How can a small protein grip a surface crowded with lysines, arginines and asparagines? This site on a DUF6088 family protein from Mycoplasmatota is largely polar and positively charged, with only a few nonpolar side chains. Water already serves such groups well, so a binder must make up for the water it displaces.

The target sequence is: MQTLKYQIEQIMFENPGKIYIASDFLEIGDKNNIKLILHRLTKEGKIERLINGLYVKPYYSNIIKKYSYTLSEEVAEKIAQKNGWTIAPAKNATLNYTGVSTQVPVVFEYISDGPSKEYFYGKAKISFIHRPKNTLLHVRWNLEF

The starting design, a 90-residue minibinder, is: QFFDLNLSYDEAKSFRASLRKLGITVEQAILLASLLDLVDEDNGEDPEEDKENERQLDSVAEEIYQSAEANGITEFEFEEAADEILRLLQ

This is the structural model for those sequences.
Amino acid sequence: MQTLKYQIEQIMFENPGKIYIASDFLEIGDKNNIKLILHRLTKEGKIERLINGLYVKPYYSNIIKKYSYTLSEEVAEKIAQKNGWTIAPAKNATLNYTGVSTQVPVVFEYISDGPSKEYFYGKAKISFIHRPKNTLLHVRWNLEF
Amino acid sequence: QFFDLNLSYDEAKSFRASLRKLGITVEQAILLASLLDLVDEDNGEDPEEDKENERQLDSVAEEIYQSAEANGITEFEFEEAADEILRLLQ
């Protein structure tokens, strides 16, 4: 009989680079058991925790013979999904993907209907900025951010 | 010696059996459940607190893994007992 741990491991290994949260596995197990399994897989070095609650099987590129890094935008989108926030990129956000400035952290800013919060992932800061619903409607929020 | 967990008779019996199978205390089980919630929360605003919660989870989880290994149970038995414990602590 296959354990839930084995099933989760197989799902993640078949989708390297995809970010998972515990609720992504609720159809096959109970949330707290899933959380324990994700912790076990991380400690065994089979998967990586990106930030609290976000897990990935790192993608290995045979072309450059290195593991690819998960994009900060993908992390931000998964944070929003986990929390049920609707987000859009801020138009004035500073984005430095490949030409990293050692003097200024790369900042990824999002307009959000959730609370204002900041997260640190690698050398990047992911910033969610709460905007009142009325203000967002006046700016065509869902089309421009 | 037993925390007030508001369990039915059958639930309490199952809970105790699962604890015995893993060789752990109620206190270890409660701590594990609490830390799993804290580590799952996306509270990235305080990285030092996140690191401390992760360290505490690593510590209690390692104690539980070592106890289960000493009891010689299979991976499936571990998963079944842990699932029952964590389900009943919700």

All structures here, and all verdicts on whether a replacement strengthens, weakens or maintains binding, come from computation and not from measurement. Each mutant is made from, and compared with, the best design so far, called the parent.

## Mutant 1

What does F76L, in the binder's fourth helix, do to binding?

It is predicted to be tolerated, and the parent stays. Binder Phe76 rests against target Met1 and Thr3, whereas the smaller leucine reaches only Thr3. The ring's contact with Met1 appears dispensable.

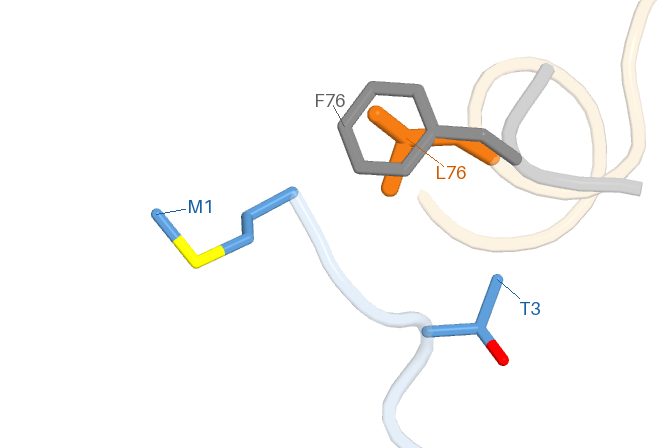
F76L is shown beside target Met1 and Thr3, with the old side chain gray, the new one orange and target residues blue. The close-ups each come from a single predicted structure, whose polar contacts are dashed; the discussion ignores those that don't recur across predictions.

## Mutant 2

How does V39H/D42L, in the second helix and the following loop, fare?

Predicted binding is unchanged, so neither replacement is kept. Binder Val39 only grazes the target, while histidine hydrogen-bonds to target Arg49 and Tyr55. Binder Asp42 hydrogen-bonds to target Asn83 and Tyr119, while leucine instead nestles among Ile51, Leu54, Ile79, Lys82 and Tyr119. The gains and losses may cancel.

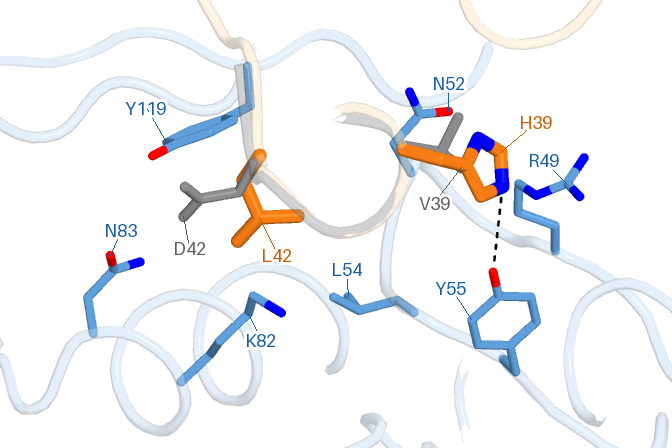
V39H/D42L is shown with target Arg49, Tyr55, Asn83, Tyr119 and their neighbours.

## Mutant 3

What follows from F78E/E79Y in the fourth helix?

Predicted binding is greatly reduced. Binder Phe78 lies against target Leu36 and Arg40, and glutamate trades that packing for a salt bridge to Arg40, which binder Glu75 loses. Binder Glu79 hydrogen-bonds to the backbone of target Leu4 and Lys5, whereas tyrosine contacts Lys5 and Arg40 and leaves Leu4. Either replacement could be responsible.

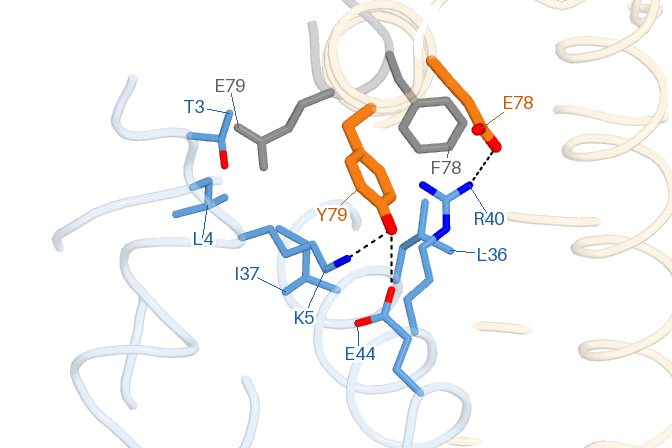
F78E/E79Y is shown with target residues including Leu4, Lys5, Leu36 and Arg40.

## Mutant 4

Does R87K, exchanging one positive side chain for another, matter?

Predicted binding is about the same. In the binder's fourth helix, Arg87 scarcely reaches target Asp30, while lysine forms a salt bridge with it. The new pair may only just repay the cost of shedding water, and arginine stays.

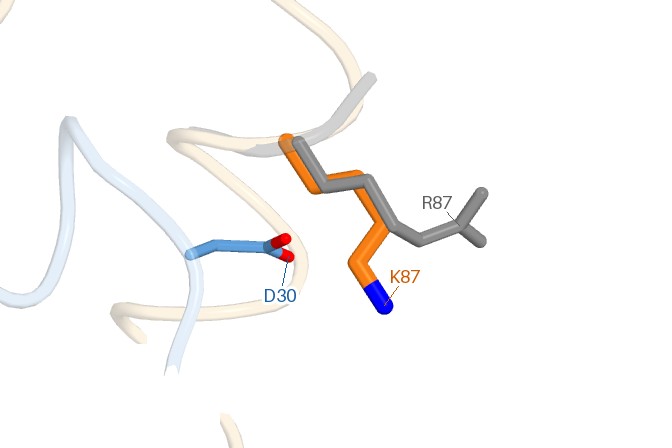
R87K is shown beside target Asp30.

## Mutant 5

What happens when Y65Q removes a ring from the third helix?

The replacement is predicted to be tolerated, though it is not adopted. Binder Tyr65 leans on target Leu36 and Arg40 and hydrogen-bonds to target His39. Glutamine merely brushes Arg40, which suggests that the tyrosine's contacts contribute little overall.

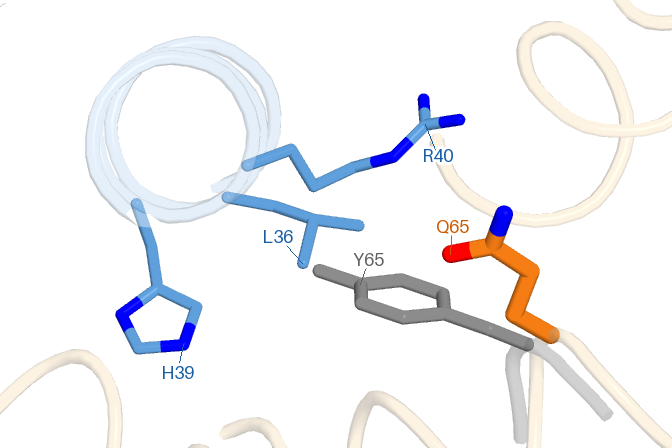
Y65Q is shown with target Leu36, His39 and Arg40.

## Mutant 6

How does E79N compare with the parent?

It is predicted to bind far worse. The shorter, neutral asparagine hydrogen-bonds to target Arg40 and gives up the backbone of target Leu4 and Lys5. Those residues begin a helix, where free backbone NH groups and a partial positive charge welcome a carboxylate. Binder Glu79 probably caps this helix end.

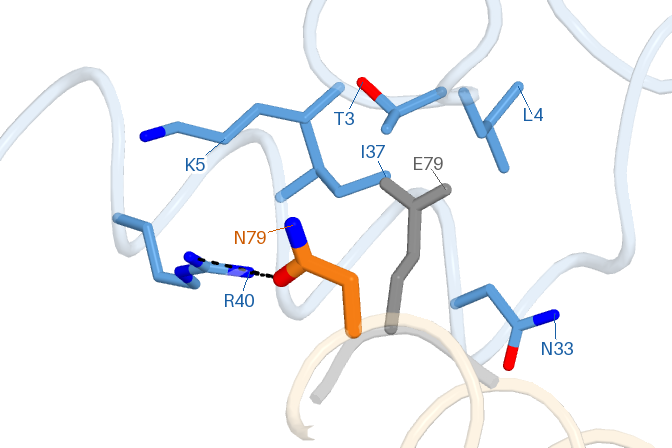
E79N is shown with target Thr3, Leu4, Lys5, Asn33, Ile37 and Arg40.

## Mutant 7

What is the effect of trimming the same side chain with E79A?

This is expected to hurt. Alanine cannot make the glutamate's hydrogen bonds to the target backbone and has only a glancing contact with target Asn33. The result fits the capping idea, although the contacts do not explain why alanine costs less than asparagine.

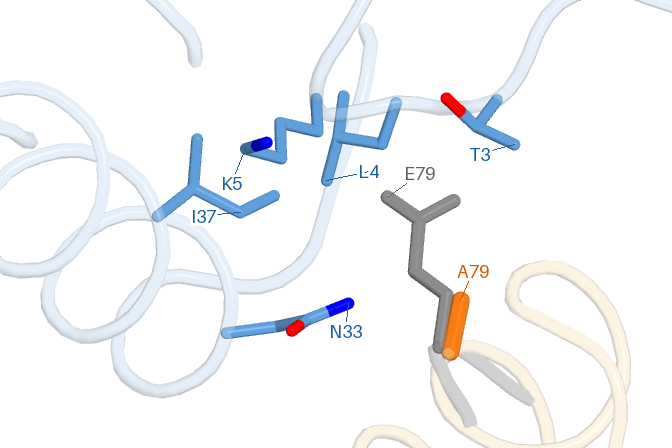
E79A is shown with target Thr3, Leu4, Lys5, Asn33 and Ile37.

## Mutant 8

What does E75D/L86K do in the fourth helix?

The pair is predicted to be severely damaging. Binder Glu75 forms a salt bridge with target Arg40, which the shorter aspartate fails to keep. Binder Leu86 covers target Asn32 and Leu36, but lysine retains only Asn32. Lost reach and lost nonpolar packing are both plausible causes, and this mutant cannot separate them.

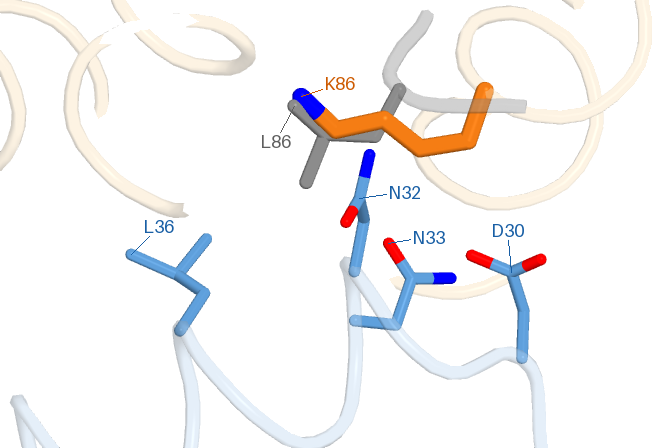
L86K is shown with target Asp30, Asn32, Asn33 and Leu36.

## Mutant 9

Where does E45R/L57S stand against the parent?

It is predicted to bind worse. At binder loop position 45, neither glutamate nor arginine does more than skim the target. In the third helix, Leu57 sits against target His39, and serine keeps that contact and adds a hydrogen bond. Elsewhere, binder Leu36 and Asp40 lose their packing and salt bridge, respectively, with target Lys35. That shift may be the cost, but neither replacement can be singled out.

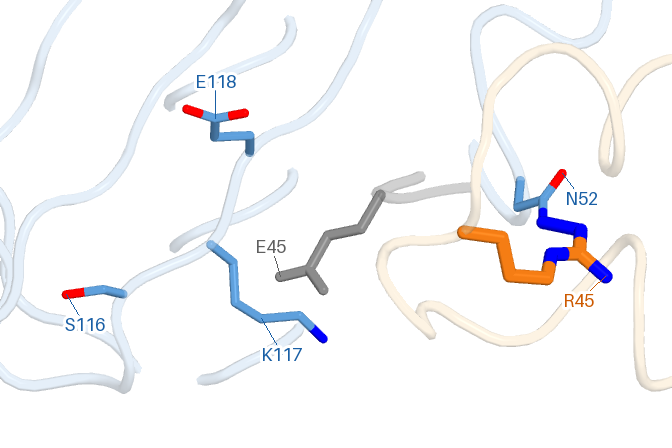
E45R is shown with target Asn52, Ser116, Lys117 and Glu118.

## Mutant 10

What comes of deleting a hydroxyl group with Y65F?

Predicted binding is unchanged, and so is the parent. Phenylalanine stays against target Arg40 but lacks the tyrosine's contact with target Leu36 and its hydrogen bond to target His39. As with glutamine, that bond seems to be optional.

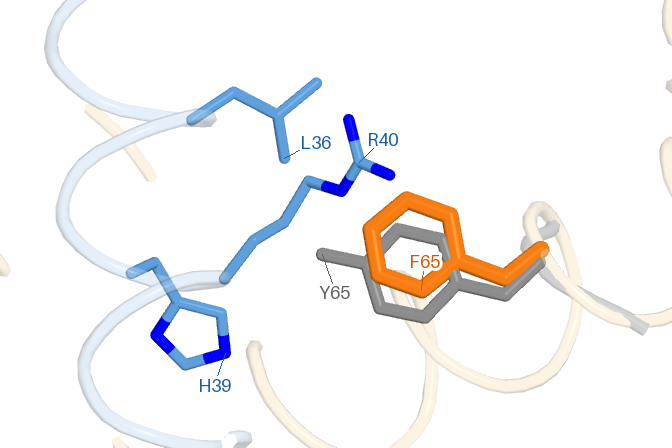
Y65F is shown with target Leu36, His39 and Arg40.

## Mutant 11

How does the design respond to the small, branched side chain of Y65T?

It too is predicted to be tolerated, without displacing the parent. Threonine makes no lasting contact with the target, and binder Phe78 also parts from target Leu36. With glutamine, phenylalanine and threonine all matching tyrosine, position 65 seems to sit in the interface without carrying it.

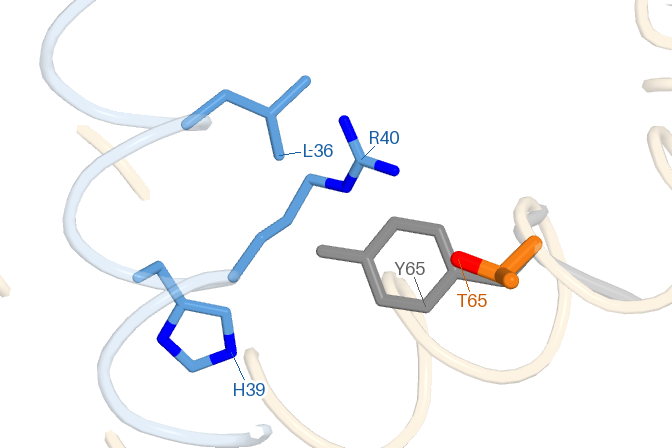
Y65T is shown with target Leu36, His39 and Arg40.

## Mutant 12

What is the outcome of F76Y/E79L?

Predicted binding is reduced. Tyrosine at binder position 76 preserves the contacts with target Met1 and Thr3. Leucine at 79 only brushes the target and cannot hydrogen-bond to the backbone of its Leu4 and Lys5. Given the single replacements at 79, losing the glutamate is the likelier cause.

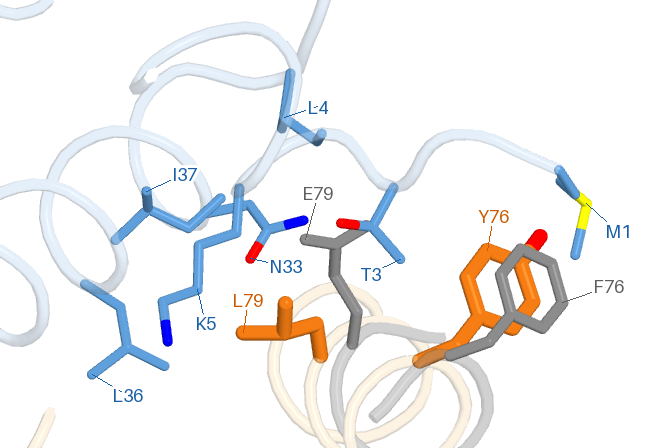
F76Y/E79L is shown with target Met1, Thr3, Leu4, Lys5 and nearby residues.

## Mutant 13

What happens when A33N/A82M enlarges two alanines?

The pair is predicted to be advantageous, and this mutant becomes the parent. In the second helix, binder Ala33 has no stable contact, but asparagine hydrogen-bonds to target Asn32. In the fourth, methionine settles against target Leu36, which Ala82 hardly reaches.

Binder Leu36 and Asp37 also engage target Asn32, while Asp37 loses its salt bridge to target Lys35, and binder Tyr65 and Phe78 leave target Leu36. Matching amide to amide and nonpolar to nonpolar plausibly improves the fit, though the credit cannot be divided.

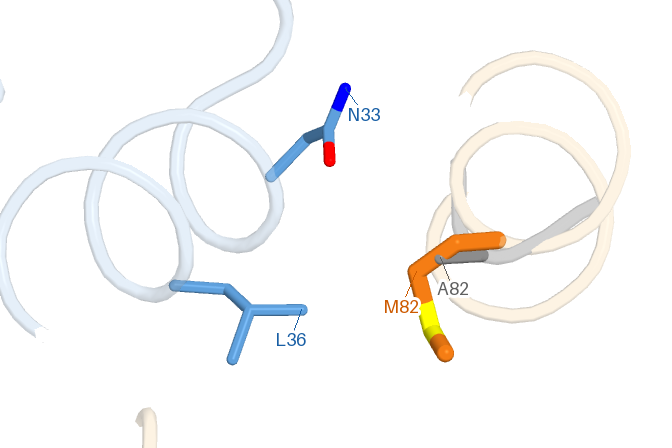
A82M is shown with target Asn33 and Leu36.

## Mutant 14

Does one extra carbon, from V39I, make a difference?

Predicted binding holds steady, and valine stays. Binder Val39 lies loosely near target Arg49, Asn52 and Gly53, and isoleucine makes firmer contact with Arg49. The added surface is perhaps too small to matter.

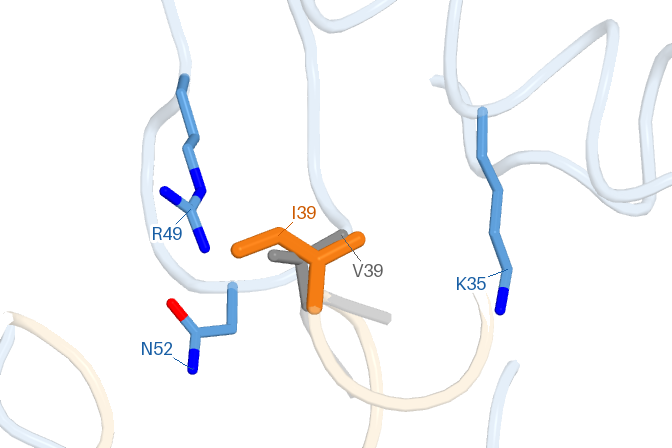
V39I is shown with target Lys35, Arg49 and Asn52.

## Mutant 15

How does V39H behave as the only change to this parent?

It is predicted to be tolerated and is not carried forward. Unlike valine, histidine rests on target Arg49 and hydrogen-bonds to target Tyr55. Meanwhile target Lys35 regains its salt bridge with binder Asp37 but loses a backbone hydrogen bond with binder Leu36. Again, added contacts at position 39 bring no evident net benefit.

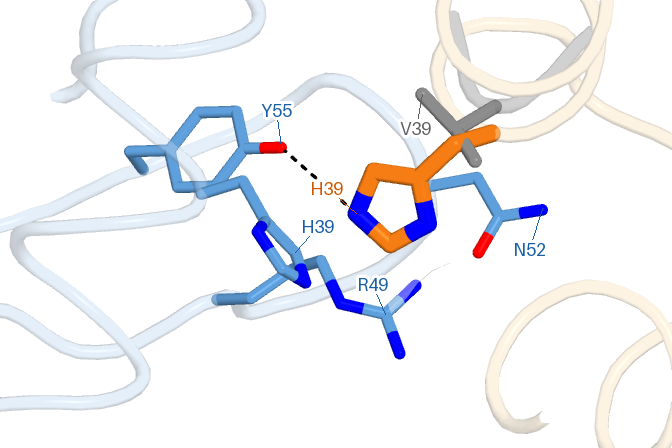
V39H is shown with target His39, Arg49, Asn52 and Tyr55.

## Mutant 16

What does shortening a loop side chain with E45D do?

It leaves predicted binding unchanged, and glutamate is retained. Binder Glu45 only just reaches target Glu118, and aspartate has no persistent contact. There is apparently little here to lose.

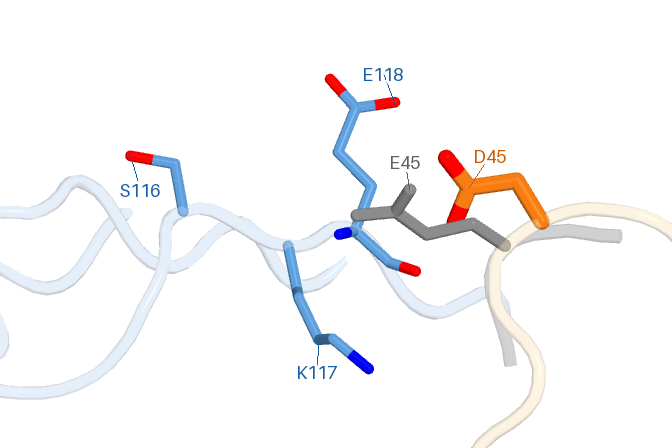
E45D is shown with target Ser116, Lys117 and Glu118.

## Mutant 17

How does L36S, in the second helix, affect the design?

It is expected to hurt badly. Binder Leu36 fits against target Asn32, Lys35 and Leu36, with a backbone hydrogen bond to Lys35. Serine keeps only faint contact, and binder Asp37 loses its hydrogen bond to Asn32, though it regains the Lys35 salt bridge. The leucine probably acts as a nonpolar anchor, covering the target's leucine and the hydrocarbon stem of its lysine.

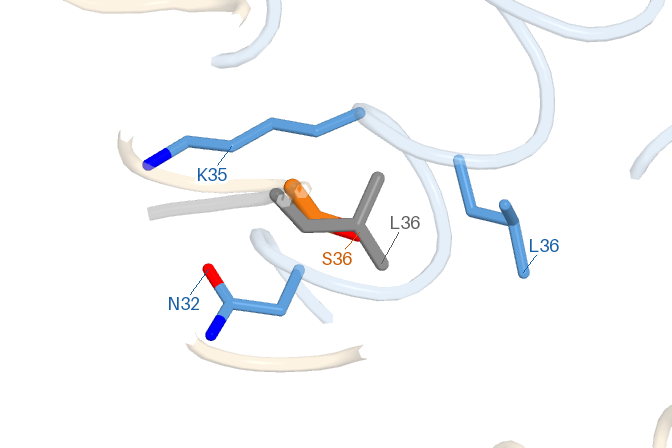
L36S is shown with target Asn32, Lys35 and Leu36.

## Mutant 18

What results from E54H in the third helix?

Predicted binding is improved, and the replacement is kept. Binder Glu54 forms a salt bridge with target Arg49, whereas histidine lies against that arginine and hydrogen-bonds to target Asn52. Binder Asp50 also gains a hydrogen bond to Asn52, and target Lys35 exchanges its backbone bond with binder Leu36 for a salt bridge with binder Asp37. A ring that both packs and hydrogen-bonds may suit this spot better than a charge does.

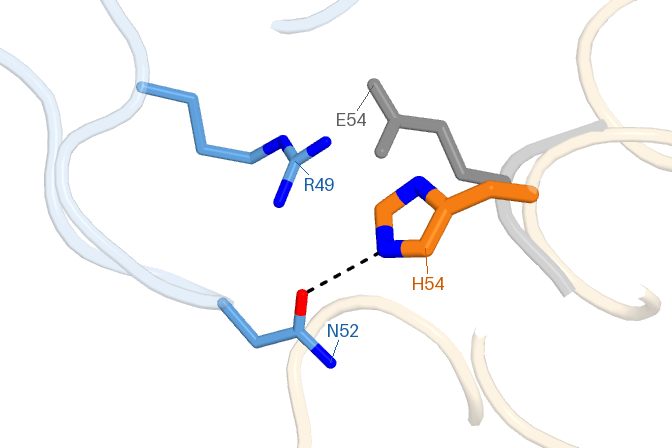
E54H is shown with target Arg49 and Asn52.

## What the target wants

The best design overall carries A33N/E54H/A82M. It is predicted to bind far better than the starting design, and its interface is modelled with confidence.

Its sequence is: QFFDLNLSYDEAKSFRASLRKLGITVEQAILLNSLLDLVDEDNGEDPEEDKENHRQLDSVAEEIYQSAEANGITEFEFEEAMDEILRLLQ

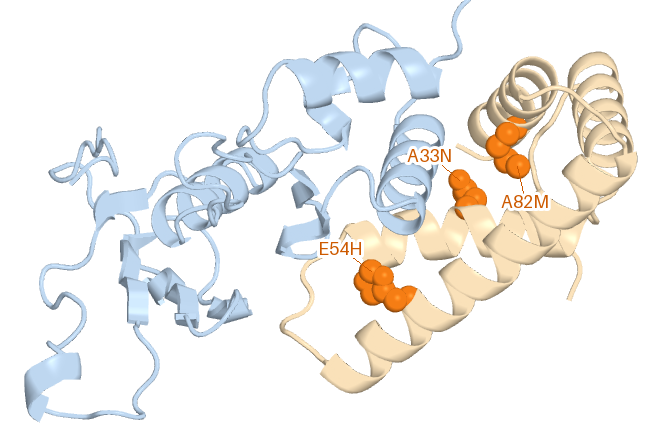
The whole final complex is shown with the target pale blue, the binder pale orange and the side chains that differ from the start as orange spheres.

The predictions most clearly favor two anchors on the binder: a bulky nonpolar leucine at 36, against target Asn32, Lys35 and Leu36, and a glutamate at 79, reaching the backbone of target Leu4 and Lys5. They prefer histidine to glutamate at binder position 54, beside target Arg49 and Asn52. They also favor binder Asn33 and Met82 as a pair, offering an amide to target Asn32 and a long nonpolar chain to target Leu36.

Around these, binder Asp37, Asp40, Asp42, Asp58 and Glu75 meet the target's positive charges. Binder Leu57, Glu75, Phe78 and Leu86 are prudent to keep, although the evidence comes only from double mutants. Binder positions 39, 65 and 76 accept the single replacements tried, as do 45 and 87 when their charge is preserved.

The predictions argue against making binder position 36 small and polar, and against removing the carboxylate at 79. They also caution against counting on an extra salt bridge or hydrogen bond, since several appear on this polar surface without any improvement in predicted binding.